Residue replacements in a minibinder against an EAL domain-containing protein

The target is an EAL domain-containing protein from Acidobacteriota.

Target sequence: MNSAILDSILSGNRPAVTFAHPIVELKAGHTVARELLTRFHVDGGGMRTVGDLLTDTSLSPESRVRLDLLCLEAVFTALERHPVTDHLLFVNLAPLTLEHPGFWKRLEPWLWHLSIPPHRVVLEITESFGGMDPSRLEASARRLRDLGLRIAVDDLGSGIASLAHMSRLSPDFFKVDRSLVAGVDRRPYQAALLNALAHFASRMRVGYIVEGIETGAELQAVIDADVPWGQGFIFGEPEPMVLP

Starting binder sequence: MRRRRDDDDDDEIIIALLKRLLKVQDQLREVEGGDDDDETRRERRRLERRFDRIFAKLMRAMARR

The predicted pose of the binder on its target:
């Protein structure tokens, strides 16, 4: 089922739709950034993200890169038309794609057509970095920053992965997933860990975002832990970007 | 630059301590789901003491320049 949908996407037969999910400055309560997400229509009227489609399906490395490049092109096309704001815009990027020449060949034209300064675009490096050459990853990160882009590291189910890459990537942000946020209002050691990460982020001058805040109790515990930015369904679900 | 290299050494220690703390937190989450028996309670207390020791080292390391 998902493989037929993926084949259709790769053949250009299912258009990408860009969604935005707010990232909130927690003490102030207002949106400071948006994560841009790509979804595709599926049979039965719903939409699914790349991650959802890949749950039971694997792609060749080349097809995976092609899919990612399609998503990135849709996002950069939406950014070309995005109203000028002072929000940061987070765009997902797989490590496999970051190391692929096809990404670099497309990146310069995408940046040339941006209607916003490149420093408002944050490339969120997702998925596992396992097996990647750390020196190549570091060089790619420097190349992105030289183009004016910012970098975030994401933790696909574990905060350990984000920390493993901090000293080499020098990212502008790191994100902590719901596994460290779920039930934090009832778990003092979990809250202490979030607070330790806030001290670390302050010392390193790196942005710190928690994901997956779902309840008011979780939100209050995250605020009490001095976490600066967060996202989650408590602030609303992702919504389609406004089209020109 | 000399200042950046000294900071890099401290940062590596801090990152290593954070990784250990994350691991202990994962272990604490695992025993939370376990039975409420003496073995589970002893393991939880062992992990709590380990968390406290690592946390204290981490806070001291971050307080140094």
């Amino acid at each position: 089922m998902n493989s037929a949908i993926l084949d259709s996407i790769l053949s250009g037969n299912r258009p990408a739709v860009t969604f935005a999910h707010p990232i909130v400055e927690l003490k102030a309560g207002h949106t400071v950034a948006r994560e841009l997400l790509t979804r595709f229509h599926v049979d039965g009227g719903g939409m699914r993200t790349v991650g959802d489609l890949l749950t039971d399906t694997s792609l060749s490395p080349e097809s995976r890169v092609r899919l990612d490049l399609l998503c990135l092109e849709a996002v950069f096309t939406a950014l070309e038309r995005h109203p000028v704001t002072d929000h940061l815009l987070f765009v997902n990027l797989a490590p496999l794609t970051l190391e692929h020449p096809g990404f670099w060949k497309r990146l310069e034209p995408w940046l040339w057509h941006l209607s916003i300064p490149p420093h408002r675009v944050v490339l969120e490096i997702t998925e596992s970095f396992g097996g990647m050459d750390p020196s190549r990853l570091e060089a790619s990160a420097r190349r992105l920053r030289d183009l004016g882009l910012r970098i975030a590291v994401d933790d696909l189910g574990s905060g350990i992965a984000s920390l493993a890459h901090m000293s080499r990537l020098s990212p502008d942000f790191f994100k902590v997933d719901r596994s460290l946020v779920a039930g934090v209002d009832r778990r003092p050691y979990q809250a202490a860990l979030l607070n330790a990460l806030a001290h670390f982020a302050s010392r390193m001058r790196v942005g710190y975002i928690v994901e997956g805040i779902e309840t008011g109790a979780e939100l209050q515990a995250v605020i009490d832990a001095d976490v600066p930015w967060g996202q989650g369904f408590i602030f609303g679900e992702p919504e389609p970007m406004v089209l020109p | 630059m000399r200042r950046r290299r000294d900071d890099d050494d401290d940062d590596e220690i801090i990152i290593a301590l954070l990784k250990r703390l994350l691991k202990v937190q994962d272990q604490l989450r695992e025993v939370e789901g376990g039975d409420d028996d003496d073995e589970t309670r002893r393991e939880r207390r062992r992990l709590e003491r380990r968390f406290d020791r690592i946390f204290a080292k981490l806070m001291r390391a971050m307080a140094r320049r």

All structures and effects described here are computed, and none has been confirmed by experiment.

With the starting binder as the template, the first mutant changes arginine 29 to asparagine and phenylalanine 51 to glutamine. It is predicted to bind far more weakly. In the template, Arg29 hydrogen bonds to the backbone of target Ser179, and Phe51 rests against target Tyr189 and Ala192. The mutant cannot be placed reliably, so lost reach at 29 and lost nonpolar surface at 51 are only possible explanations.

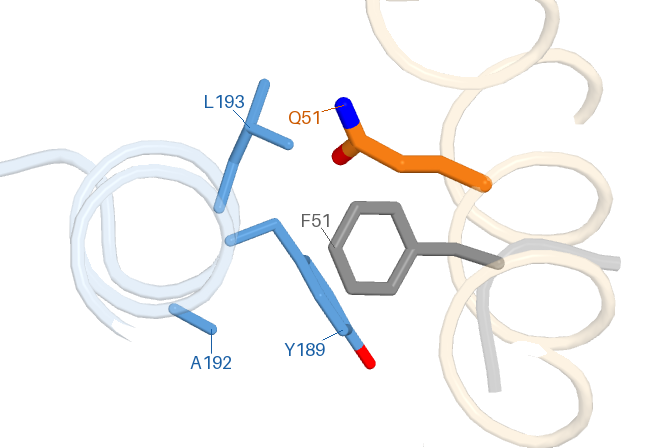
Phenylalanine 51 to glutamine beside target Tyr189, Ala192 and Leu193, with the old side chain gray, the new one orange and target residues blue. The close-ups each come from a single predicted structure, whose polar contacts are dashed; a bond that most other predictions lack is treated as absent in the text.

Changing phenylalanine 51 to proline is expected to reduce affinity. Pro51 keeps target Tyr189 but loses Ala192, and Tyr189 trades its contact with binder Glu48 for Leu21 and Val24. Proline offers less surface and may distort the binder's second helix.

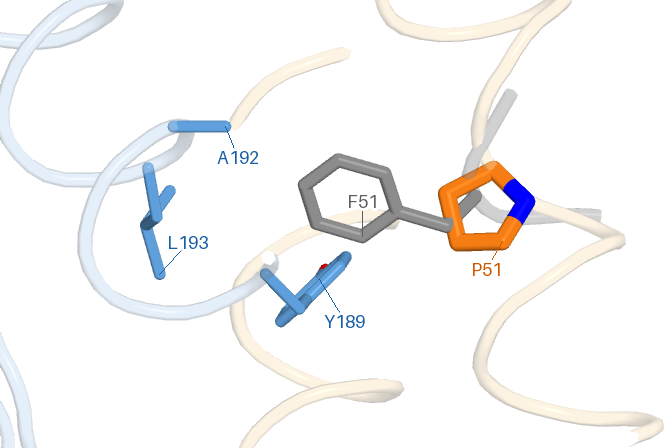
Phenylalanine 51 to proline, with target Tyr189, Ala192 and Leu193.

Glutamate 48 to tyrosine with aspartate 52 to leucine gives a large predicted loss. In the template, Glu48 lies against target Tyr189, which Asp52 only grazes. Both replacements remove a negative charge and add bulk, but no dependable complex emerges to show whether either matters.

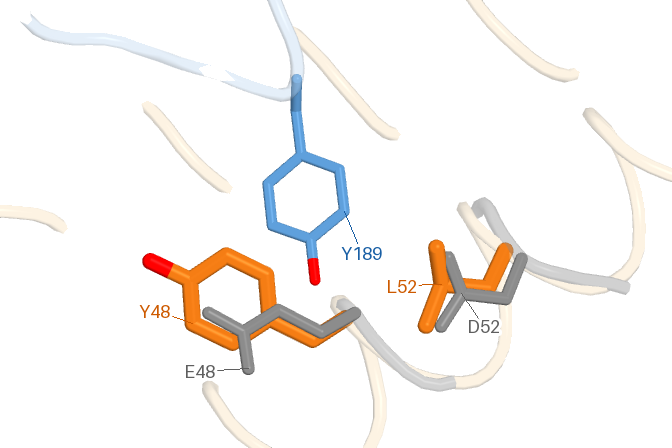
Glutamate 48 to tyrosine and aspartate 52 to leucine, with target Tyr189.

Lysine 19 to leucine with glutamate 48 to arginine is predicted to weaken binding greatly. The template's Lys19 lies across target Ile160, Leu163 and Ala164, a nonpolar patch that leucine might seem to suit, while Arg48 reverses the charge beside target Tyr189. The mutant's position is too uncertain to implicate either one.

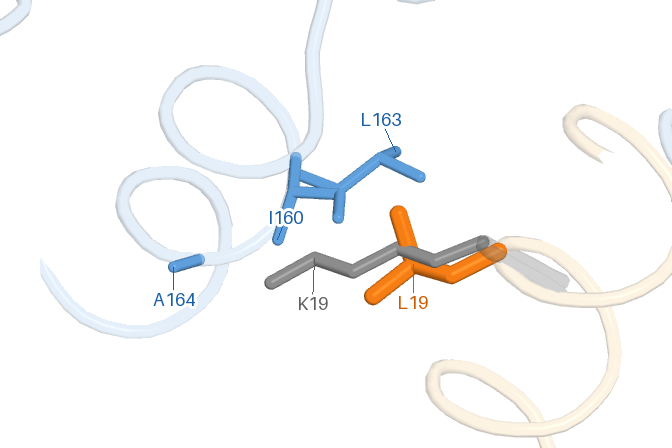
Lysine 19 to leucine, with target Ile160, Leu163 and Ala164.

Leucine 18 to methionine with alanine 61 to leucine is expected to enhance affinity, and this mutant becomes the template. Met18 keeps leucine's contacts with target Leu163, Leu197 and Phe200 and adds Ala196, perhaps because a flexible chain follows this hydrophobic surface better. Where Ala61 only brushed target Arg203, Leu61 makes a backbone hydrogen bond to it. Binder Ile14 also gains target Met204, while binder Met62 stops packing against Arg203. Either replacement could account for the gain.

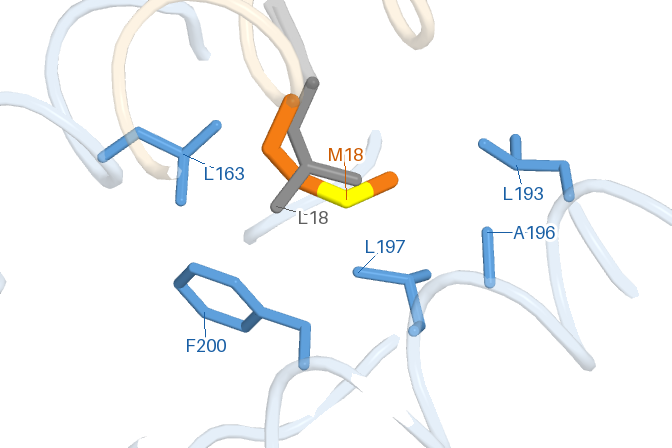
Leucine 18 to methionine, with target Leu163, Leu193, Ala196, Leu197 and Phe200.

Methionine 62 to phenylalanine brings a predicted gain and is carried forward. Met62 touches target His199 and Phe200 and has a backbone hydrogen bond to Arg203. Phe62 lacks that bond but packs against all three, although binder Met18 loses target Leu163. A broad, flat ring probably suits the two aromatic neighbors and the long arginine side chain.

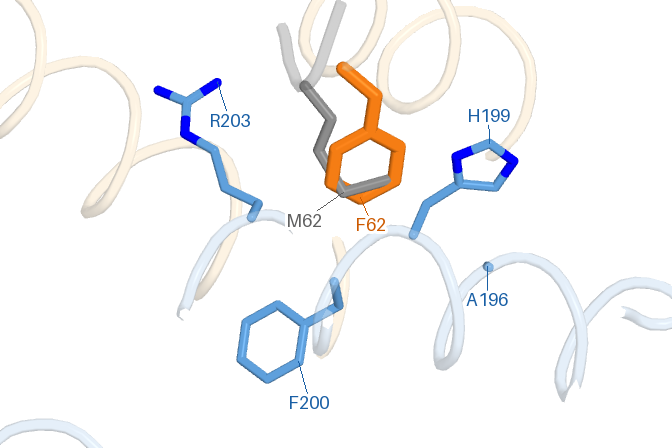
Methionine 62 to phenylalanine, with target Ala196, His199, Phe200 and Arg203.

Methionine 59 to glutamine leaves predicted affinity about the same, and the template keeps methionine. Met59 touches target Ala196 and His199, whereas Gln59 makes no lasting contact. Those contacts apparently contribute little.

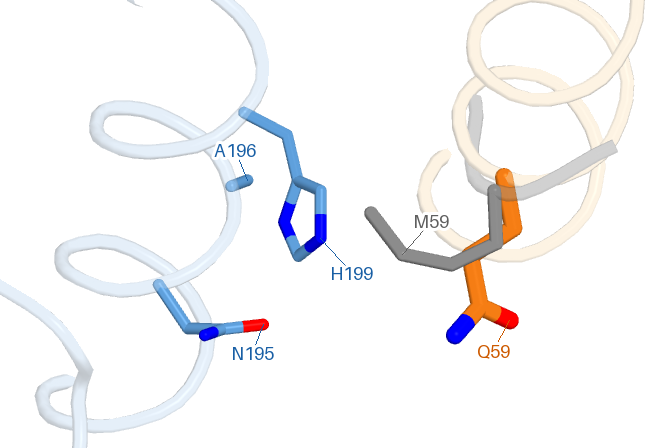
Methionine 59 to glutamine, with target Asn195, Ala196 and His199.

The mutant with methionine 1 to tyrosine and methionine 18 to tryptophan is predicted to bind much more weakly. The template's Met1 hardly reaches target Arg205, while Met18 sits against target Ala196, Leu197 and Phe200. Crowding by tryptophan is a plausible cause, but there is no trustworthy structure, and the replacements are not separated.

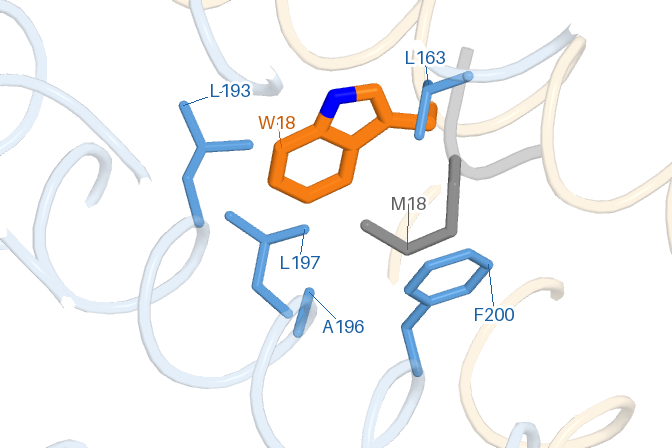
Methionine 18 to tryptophan, with target Leu163, Leu193, Ala196, Leu197 and Phe200.

Methionine 18 to glycine with phenylalanine 55 to tyrosine is expected to reduce affinity. Gly18 gives up methionine's packing and only skims target Leu163. Tyr55 retains target Ala192 and Ala196 and adds a hydrogen bond to Asn195, while binder Arg29 gains contacts with target Arg187 and Gln190. These additions may be outweighed by a cavity at 18 and glycine's tendency to loosen helices.

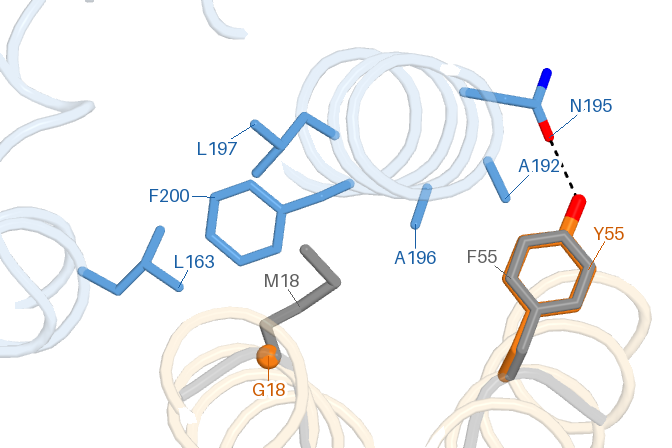
Phenylalanine 55 to tyrosine and methionine 18 to glycine, with target Leu163, Ala192, Asn195, Ala196, Leu197 and Phe200.

Phenylalanine 62 to leucine is predicted to weaken binding. Leu62 touches the same target residues, His199, Phe200 and Arg203. Elsewhere, binder Met18 regains target Leu163 and binder Asp52 loses target Tyr189. Since phenylalanine outperforms both methionine and leucine here, its aromatic face probably matters more than simply reaching these neighbors.

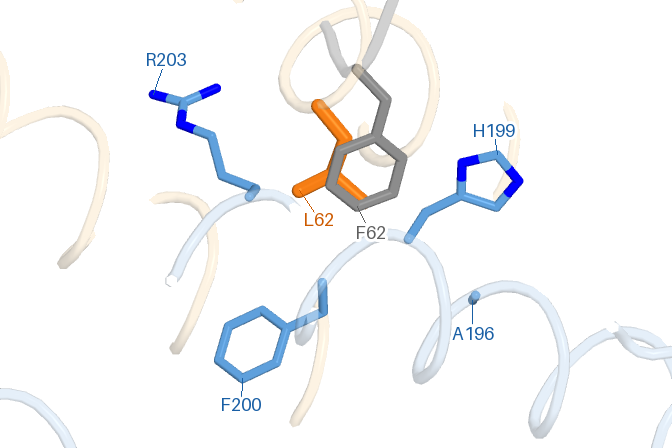
Phenylalanine 62 to leucine, with target Ala196, His199, Phe200 and Arg203.

With leucine 22 to methionine and glutamine 25 to histidine, the binder is predicted to bind more tightly, and both replacements enter the template. Met22 keeps target Leu163 and Leu193 and extends to Gly157. His25 keeps target Gln190 and Leu193 and adds Tyr189, which binder Asp52 no longer touches. The longer chain and the polar ring may each improve coverage, but their contributions cannot be told apart.

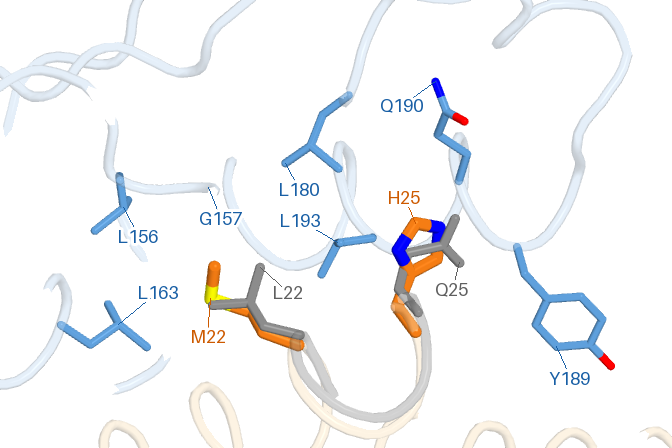
Leucine 22 to methionine and glutamine 25 to histidine, with target Leu156, Gly157, Leu163, Leu180, Tyr189, Gln190 and Leu193.

Arginine 29 to phenylalanine with methionine 59 to valine is expected to reduce affinity sharply. Arg29 hydrogen bonds to target Gln190 and the Ser179 backbone, despite the like charge of nearby target Arg187. Phe29 only leans on Arg187, and Val59 loses target Ala196 and His199. Binder Phe51 and Phe62 also lose target Leu193 and Arg203, respectively. Glutamine at 59 sheds the same contacts as valine at no evident cost, so suspicion falls on the missing hydrogen bonds, though valine could also disturb the helix.

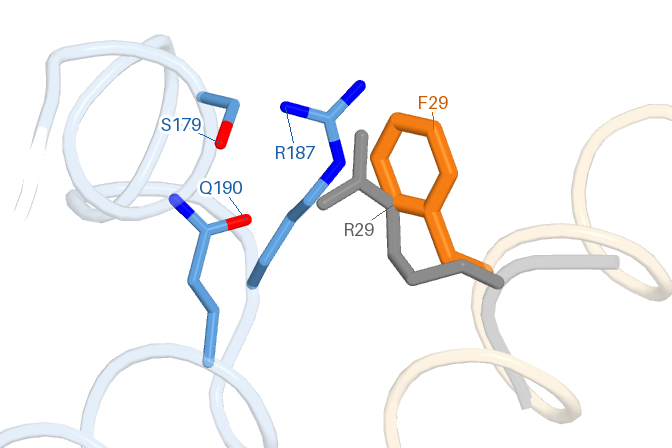
Arginine 29 to phenylalanine, with target Ser179, Arg187 and Gln190.

A mutant combining glutamate 32 to valine and glutamate 48 to valine shows a large predicted loss. Val32 forfeits the salt bridge to target Arg187 and finds no stable partner. Val48 still touches target Tyr189, but binder Phe51 loses target Leu193. The broken charge pair is a likely contributor, as is valine's poor fit to helices.

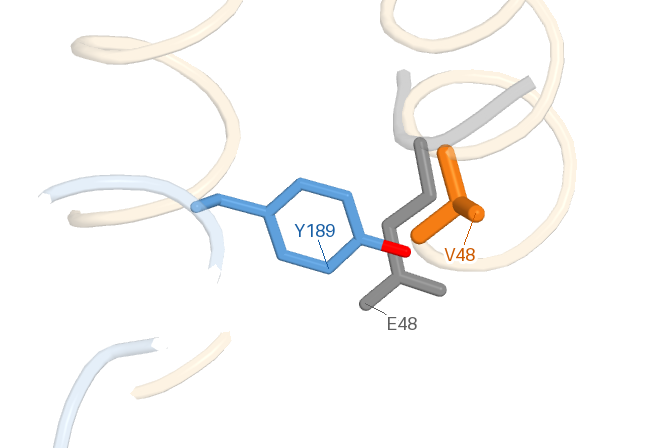
Glutamate 48 to valine, with target Tyr189.

Isoleucine 15 to tryptophan has essentially no predicted effect and is not retained. Trp15 keeps target Phe200 and Met204 and adds Leu163, Met166 and Ser167, while binder Lys19 loses target Ile160. There seems to be room for a large ring, but wider contact brings no net benefit.

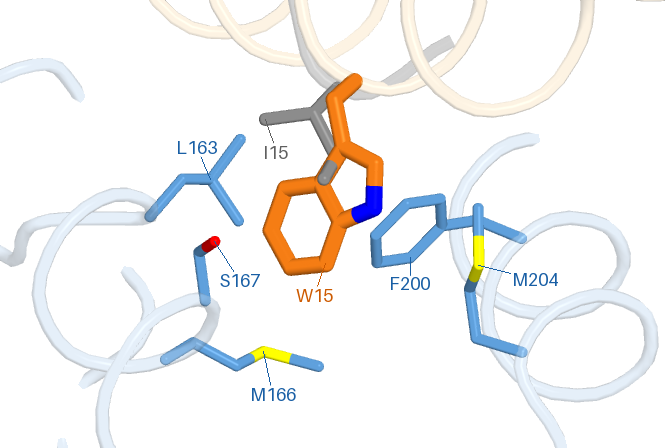
Isoleucine 15 to tryptophan, with target Leu163, Met166, Ser167, Phe200 and Met204.

Arginine 65 to glutamate is expected to leave affinity roughly unchanged, so the template stands. Both residues rest against target Arg203, and binder Met22 gains target Leu156. Glutamate forms no salt bridge, perhaps because the end of the binder is too mobile to hold one.

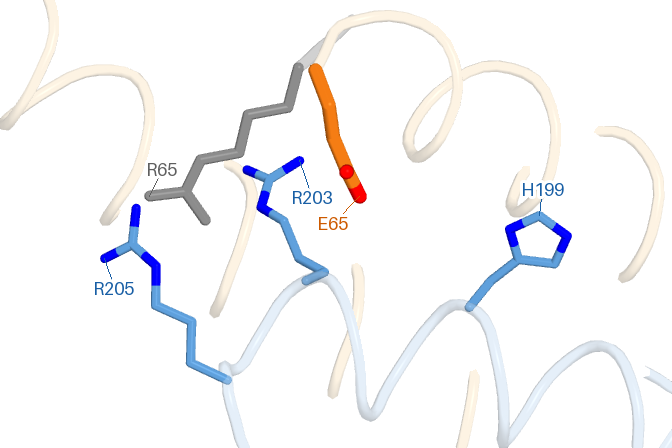
Arginine 65 to glutamate, with target His199, Arg203 and Arg205.

Methionine 18 to phenylalanine with glutamate 48 to aspartate is predicted to weaken binding severely. A rigid ring may fit poorly where Met18 meets target Ala196, Leu197 and Phe200, and aspartate keeps the charge of Glu48 with less reach toward target Tyr189. Without a reliable complex, the cause remains open.

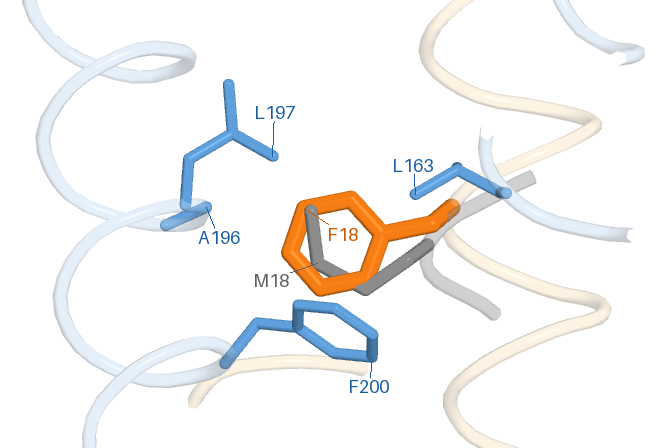
Methionine 18 to phenylalanine, with target Leu163, Ala196, Leu197 and Phe200.

The best design carries leucine 18 to methionine, leucine 22 to methionine, glutamine 25 to histidine, alanine 61 to leucine and methionine 62 to phenylalanine. Its interface is modelled with confidence, and it is predicted to bind far more tightly than the starting binder.

Final binder sequence: MRRRRDDDDDDEIIIALMKRLMKVHDQLREVEGGDDDDETRRERRRLERRFDRIFAKLMRLFARR

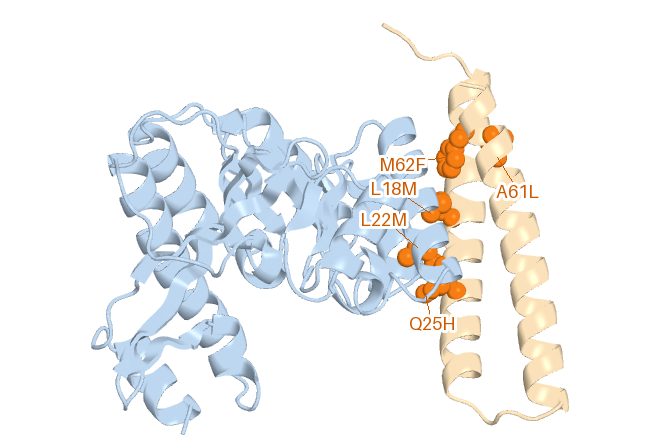
The final complex, with the target pale blue, the binder pale orange and side chains that differ from the start as orange spheres.

Against this target, the predictions favor nonpolar coverage of Leu163 and of the helical face running from Tyr189 to Met204. On the binder, that means flexible methionines at 18 and 22, histidine at 25 beside target Tyr189, and leucine at 61, although these gains all come in pairs. The clearest single preference is phenylalanine at 62, against target His199, Phe200 and Arg203. Binder Phe51 and Phe55 cover target Ala192 and its neighbors.

Around this core, the favored designs keep hydrogen bonds from binder Arg29 and salt bridges from binder Glu32 to target Arg187 and binder Asp11 to target Arg203, the latter never varied. Binder positions 15, 59 and 65 each tolerate one quite different side chain without benefit. The predictions argue against proline at 51 and leucine at 62. Less certainly, since the evidence comes from double mutants, they discourage glycine or aromatic rings at 18 and replacing Arg29, Glu32 or Glu48.